The target is a MoaD/ThiS family protein from a Deltaproteobacteria bacterium. Its binding site combines a largely hydrophobic helical surface with neighboring loops and the glycine-rich C-terminal tail.

Target sequence: MAIKIKALQPLSEKIGGNKLEMDWSGGTLGDLLSSLIKKNGPELEKELTGEDGSFAYLVSINGKVKRDISAPIQDGDEIFFFTPLGGG

Starting nanobody sequence: QVQLQESGGGLVQSGGSLRLSCAASRNTDDINSFGWYRQAPGNQRELVASIVMGVILRYVDSVKGRFTISRDIAENTVYLQMNSLNPEDTAVYYCKGIETGIYENTHYWGKGTQVTVSS

A model of the two together, with the target as the first chain:
């Protein structure tokens, strides 16, 4: 089972590329974040959190924005991390 | 709209434990970050602990190893387990939620719960 992860700079530098394939054994969006953090370490944690304590990114799954930490991630899903438009 | 209500505060002797709860008025799946802040008289409100997307945990140095933040998504509740309390932990504790939005973030604050640690 595998999923695709897409991101832009600076996040792509912290996860190893702007388009990745990752083995996936099932789980939620929260489980995906845990796996990425475990693989990439504390610099990814810092990147994912804003100065105000927020989660710094929006996530889409197969082109649909998902906010739910418990959203399921399935085989073949495409996950895109992107920044809010009003963050600047 | 969400309302956050803290509970579990009170008076405890030094070395004791308390568990704070922050109950939300609705499902909170769309609230990406929760945190506990505290404010002692004469001080600025300071971050104590935060949990982002249920998986990224942060603590101020003075509480590491003593406090544990956790989130029960199904119950729409965030907890702060406070162990080995000392008088310097005396403060009003506030729950904060942050919803990441496309254009701007939305911030939610609770009303606070008093924690008093006697020597």
């Amino acid at each position: 089972m595998a999923i695709k992860i897409k991101a832009l700079q600076p996040l792509s530098e912290k996860i190893g590329g702007n388009k990745l394939e990752m083995d996936w054994s099932g789980g939620t969006l929260g489980d995906l974040l845990s796996s990425l953090i475990k693989k990439n370490g504390p610099e990814l944690e810092k990147e994912l959190t804003g100065e105000d304590g927020s989660f710094a990114y929006l996530v889409s799954i197969n082109g649909k924005v998902k906010r739910d930490i418990s959203a399921p991630i399935q085989d073949g899903d495409e996950i895109f991390f992107f920044t809010p438009l009003g963050g600047g | 709209q969400v309302q956050l209500q803290e509970s579990g505060g009170g008076l405890v002797q030094s070395g004791g434990s308390l568990r704070l709860s922050c109950a939300a008025s609705r499902n909170t799946d769309d609230i990406n970050s929760f945190g506990w802040y505290r404010q002692a008289p004469g001080n600025q409100r300071e971050l104590v602990a935060s949990i982002v997307m249920g998986v990224i945990l942060r603590y101020v140095d003075s509480v590491k190893g003593r406090f544990t933040i956790s989130r029960d998504i199904a119950e729409n509740t965030v907890y702060l387990q406070m162990n080995s309390l000392n008088p310097e932990d005396t403060a009003v504790y506030y729950c904060k939620g942050i919803e990441t939005g496309i254009y701007e973030n939305t911030h939610y604050w609770g009303k606070g719960t008093q924690v008093t640690v006697s020597s």

Residues are numbered sequentially along each chain, without an antibody numbering scheme. All structures and binding outcomes here are computed predictions, not measurements. Each variant is made by mutating the best design so far and is compared with it.

## Variant 1: N105R

N105R, in CDR3, gives a predicted loss. Asparagine hydrogen-bonds to target D52, whereas arginine bonds to target S54 and the G88 backbone. Binder T100 also loses its bond to the target F55 backbone, so the new contacts may not repay the disruption.

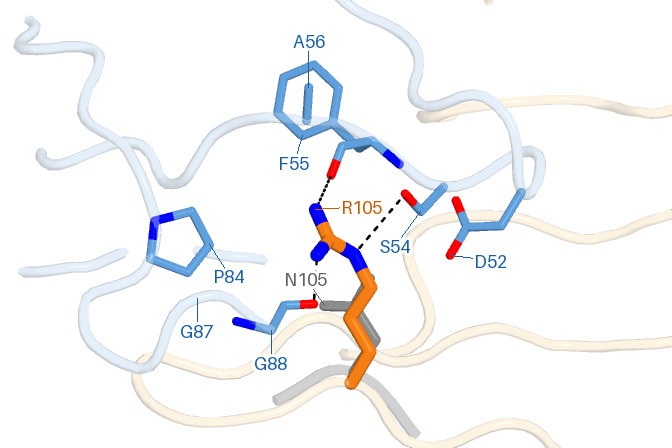
N105R near target D52, S54 and G88, with the old side chain gray, the new one orange and target residues blue. Dashes in these pictures mark polar contacts in a single prediction; some don't hold up in repeat predictions, and the text doesn't count them.

## Variant 2: T100I

Predicted affinity decreases with T100I in CDR3. Isoleucine keeps the contact with target L58 and adds Y57 and P84, but lacks the hydroxyl that bonds to the target F55 backbone. That bond appears to outweigh the extra packing.

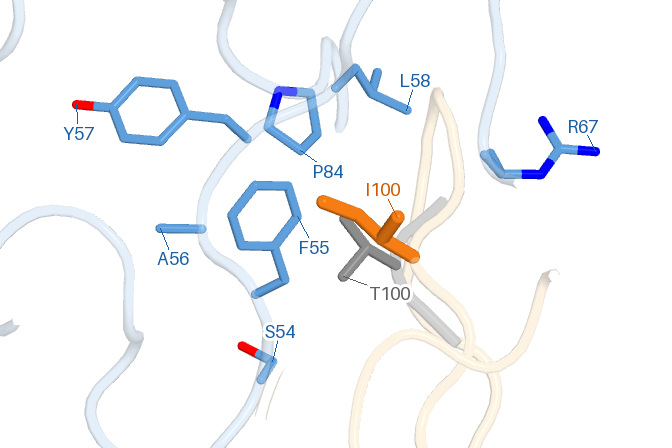
T100I with target F55, Y57, L58 and P84.

## Variant 3: Y103N

The CDR3 mutation Y103N is predicted to be harmless, but brings no gain and is not kept. Tyrosine rests against target L85 and pairs its backbone with target G86. Asparagine only grazes L85, suggesting that the ring contributes little.

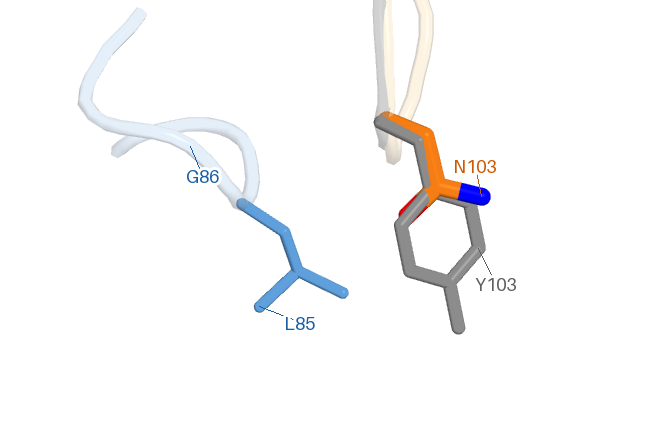
Y103N beside target L85 and G86.

## Variant 4: I98N

I98N, also in CDR3, is expected to hurt. Isoleucine lies against target G53 and S54, while asparagine retains only S54. A polar amide probably covers this loop less well and costs more to remove from water.

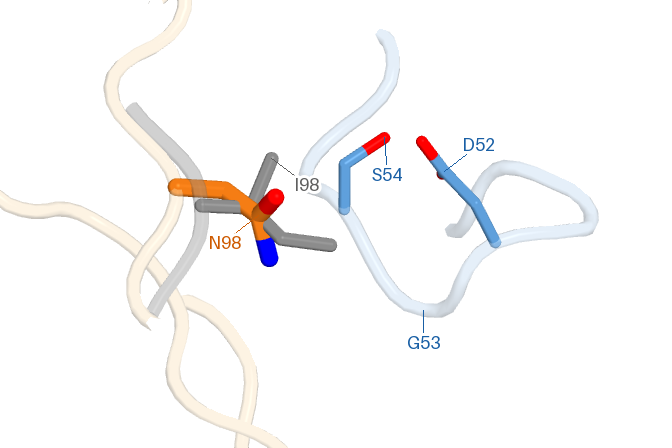
I98N with target D52, G53 and S54.

## Variant 5: V52T

Predicted affinity increases with V52T in CDR2, and this variant becomes the best design so far. Threonine, similar in shape to valine, preserves the contacts with target T49 and F55 and adds a hydrogen bond to the target G53 backbone, a likely source of the gain. Nearby contacts shift too: binder R58 bonds to the target G50 backbone, and binder L47 and I98 meet target D52.

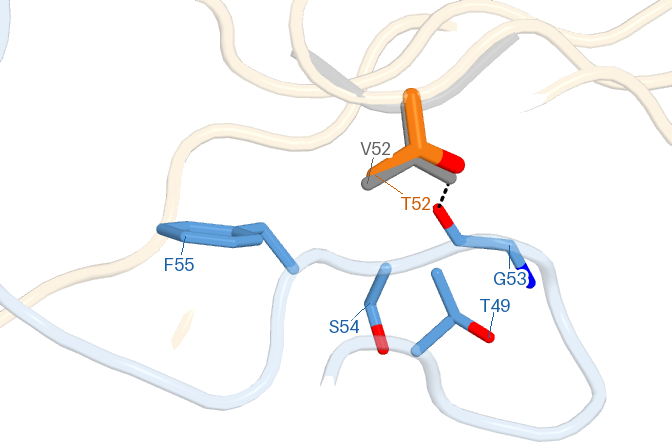
V52T among target T49, G53 and F55.

## Variant 6: G101T

G101T, in CDR3, is predicted to be harmful. Both residues only brush target L58 and P84, so the contacts do not explain the result. The loop may need glycine's backbone flexibility.

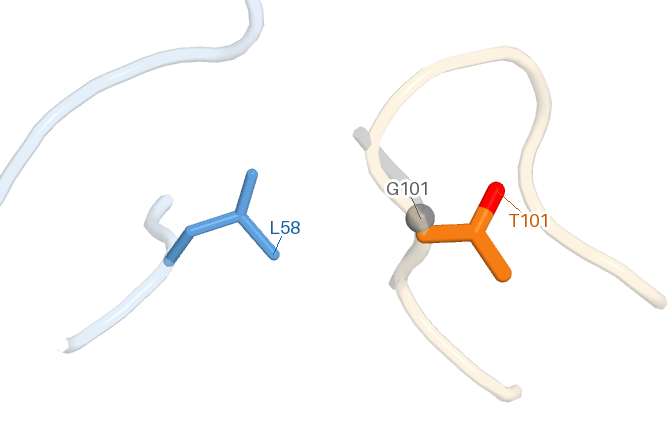
G101T near target L58.

## Variant 7: S33N

In CDR1, S33N brings a large predicted loss. Asparagine keeps serine's bond to the target G53 backbone and adds packing against G53 and S54. However, binder T100 loses its contacts with target F55 and L58, and binder L47 leaves target D52. The larger side chain may push the surfaces out of alignment.

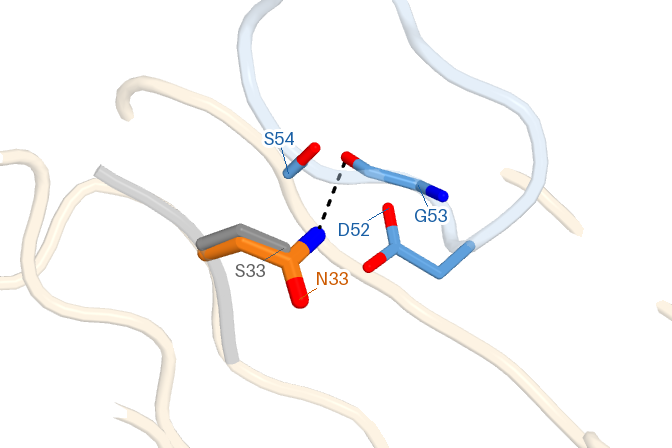
S33N beside target D52, G53 and S54.

## Variant 8: R58V

Predicted affinity is much lower with R58V in CDR2. Arginine hydrogen-bonds to the target G50 backbone, while the short, nonpolar valine makes no lasting contact. Binder T52 and I56 also lose touch with target T49, suggesting that arginine helps hold this loop in place.

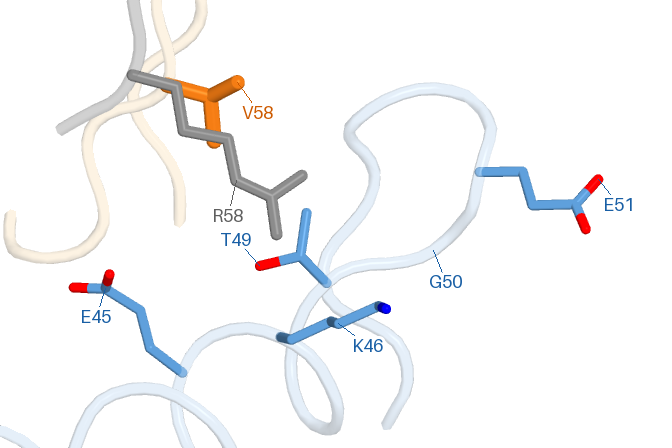
R58V with target E45, T49 and G50.

## Variant 9: M53R

M53R, in CDR2, is expected to hurt badly. Methionine nestles among target L29, L33, F55 and I69, but with arginine the complex cannot be modelled reliably. Burying a charge in this hydrophobic pocket is probably too costly.

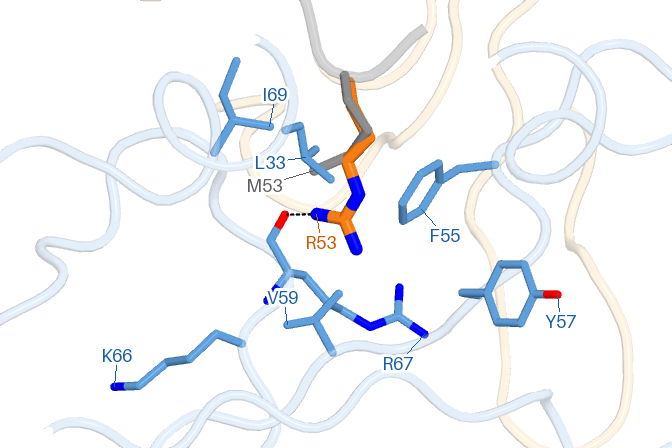
M53R with target L33, F55 and I69.

## Variant 10: T52W

Predicted affinity decreases sharply with T52W. Threonine fits against target T49 and F55 while bonding to the G53 backbone. Tryptophan yields no dependable binding geometry, plausibly because its rings do not fit there.

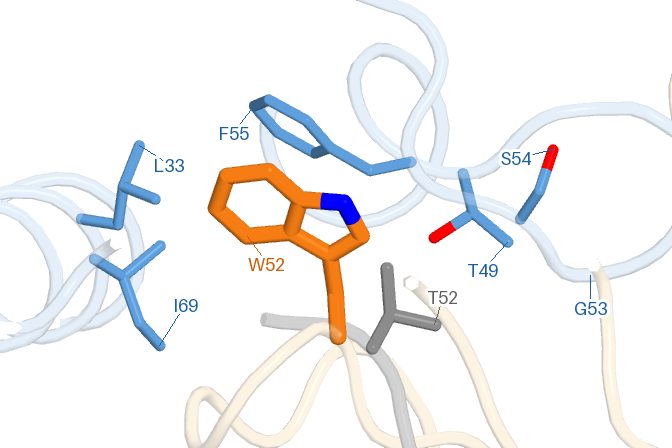
T52W near target T49, G53 and F55.

## Variant 11: I56L

The CDR2 mutation I56L gives a large predicted loss. Both isomers touch target I37, E45 and L48, but leucine exchanges T49 for F55. Binder V55 also meets target G30 and L33, while binder L47 leaves target D52. Moving the side-chain branch may therefore change how the nanobody sits.

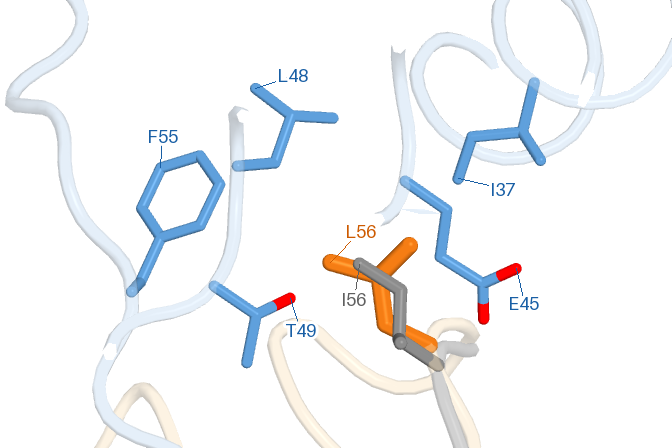
I56L among target I37, E45, L48, T49 and F55.

## Variant 12: R58K

R58K leaves predicted affinity about the same and is not carried forward. Lysine preserves the bond to the target G50 backbone. Together with R58V, this suggests that the position needs a long, positively charged hydrogen-bond donor.

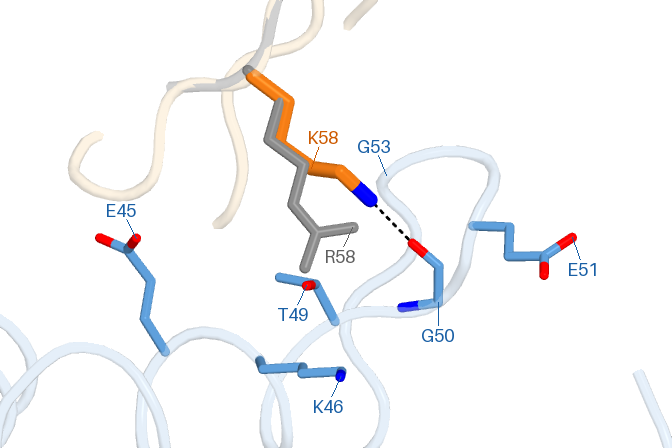
R58K beside target E45, T49 and G50.

## Variant 13: I56G

I56G is predicted to be very harmful. Glycine gives up the packing against target I37, L48 and T49 and scarcely reaches E45. Binder V55 gains contacts with target S34 and I37, but apparently cannot replace the missing hydrophobic bulk.

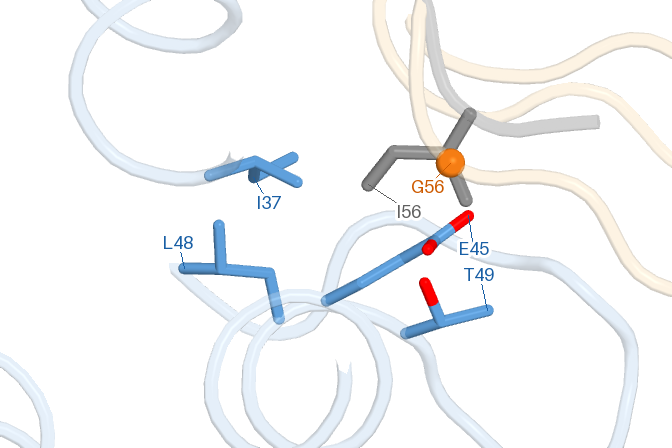
I56G with target I37, E45, L48 and T49.

## Variant 14: S33I

With S33I, predicted affinity is far lower. Isoleucine cannot supply serine's hydrogen bond to the target G53 backbone, and no trustworthy model of the complex emerges. Since asparagine keeps that bond and also fares poorly, size is the likely shared problem.

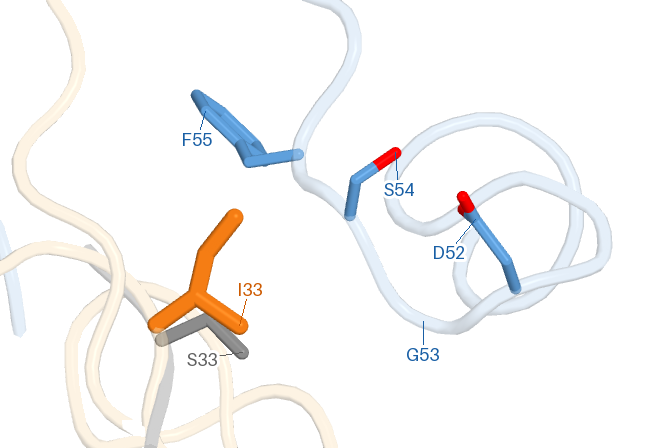
S33I near target G53, S54 and F55.

## Variant 15: Y103K

Y103K is predicted to be neutral, so tyrosine stays. The ring's packing against target L85 gives way to glancing contact with L85 and G86, and binder D29 loses a hydrogen bond to target S70. The ring again seems dispensable.

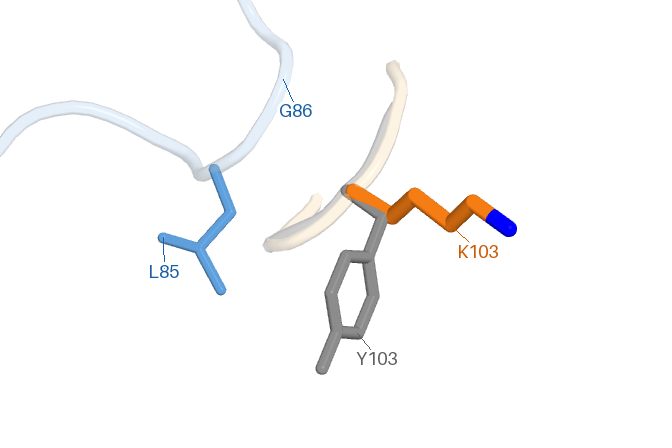
Y103K with target L85 and G86.

## Variant 16: N32Q

N32Q, in CDR1, gives a predicted gain and joins V52T in the best design so far. Glutamine retains the contact with target F55 and adds a hydrogen bond to the target R67 backbone. Its extra methylene probably brings the amide within reach.

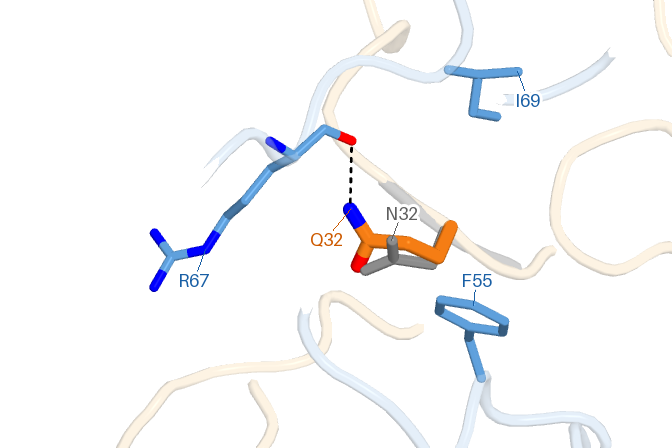
N32Q among target F55, R67 and I69.

## Variant 17: N105L

Predicted affinity hardly changes with N105L, which is not kept. In this background, asparagine only skims target S54, as does leucine, so there seems to be little to gain or lose by the exchange.

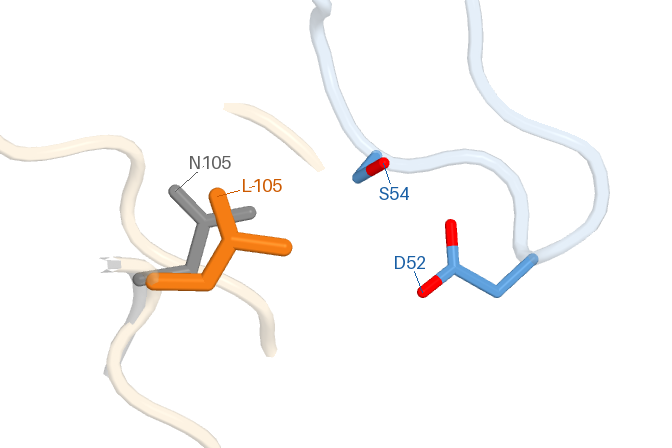
N105L near target D52 and S54.

## Variant 18: K96S

K96S, at the base of CDR3, is expected neither to help nor to hurt, and lysine is retained. Lysine makes marginal contact with target D52, and serine has no consistent partner. The opposite charges apparently contribute little.

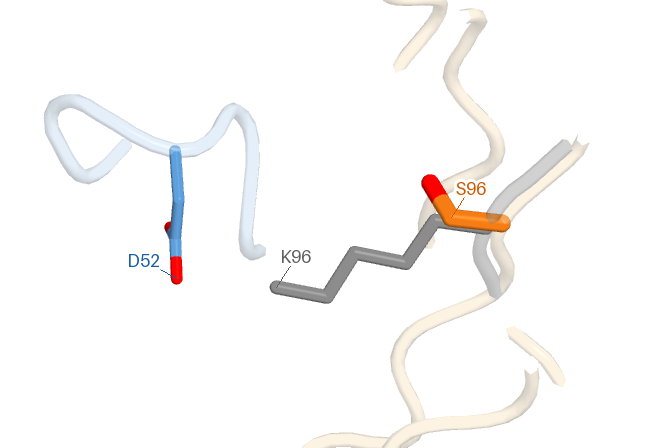
K96S beside target D52.

## The final design

The best design overall is N32Q/V52T, with much higher predicted affinity than the starting nanobody and a confidently modelled interface.

Final sequence: QVQLQESGGGLVQSGGSLRLSCAASRNTDDIQSFGWYRQAPGNQRELVASITMGVILRYVDSVKGRFTISRDIAENTVYLQMNSLNPEDTAVYYCKGIETGIYENTHYWGKGTQVTVSS

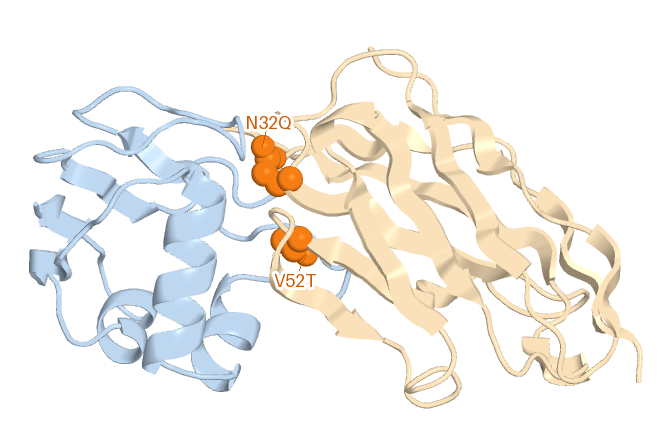
The final complex, with the target pale blue, the binder pale orange and the mutated side chains as orange spheres.

## What this target wants

The predictions favor a hydrophobic anchor in CDR2, with binder M53 in the pocket formed by target L29, L33, F55 and I69, and binder I56 against target I37 and L48. Shape appears to matter, since even leucine is a poor substitute at position 56. In CDR3, nonpolar I98 is preferred to asparagine against the target loop around S54.

Around this anchor, the models favor side chains of the right length to hydrogen-bond to the target backbone. These are small hydroxyl residues at binder positions 33, 52 and 100, glutamine at 32, and arginine or lysine at 58. Binder positions 96 and 103 tolerate the substitutions tried, and 105 accepts leucine.

The binder changes predicted to be worth avoiding are added bulk at 33, 52 or 101, arginine at 53 or 105, a reshaped or missing side chain at 56, and nonpolar replacements for the hydrogen-bond donors at 58 and 100.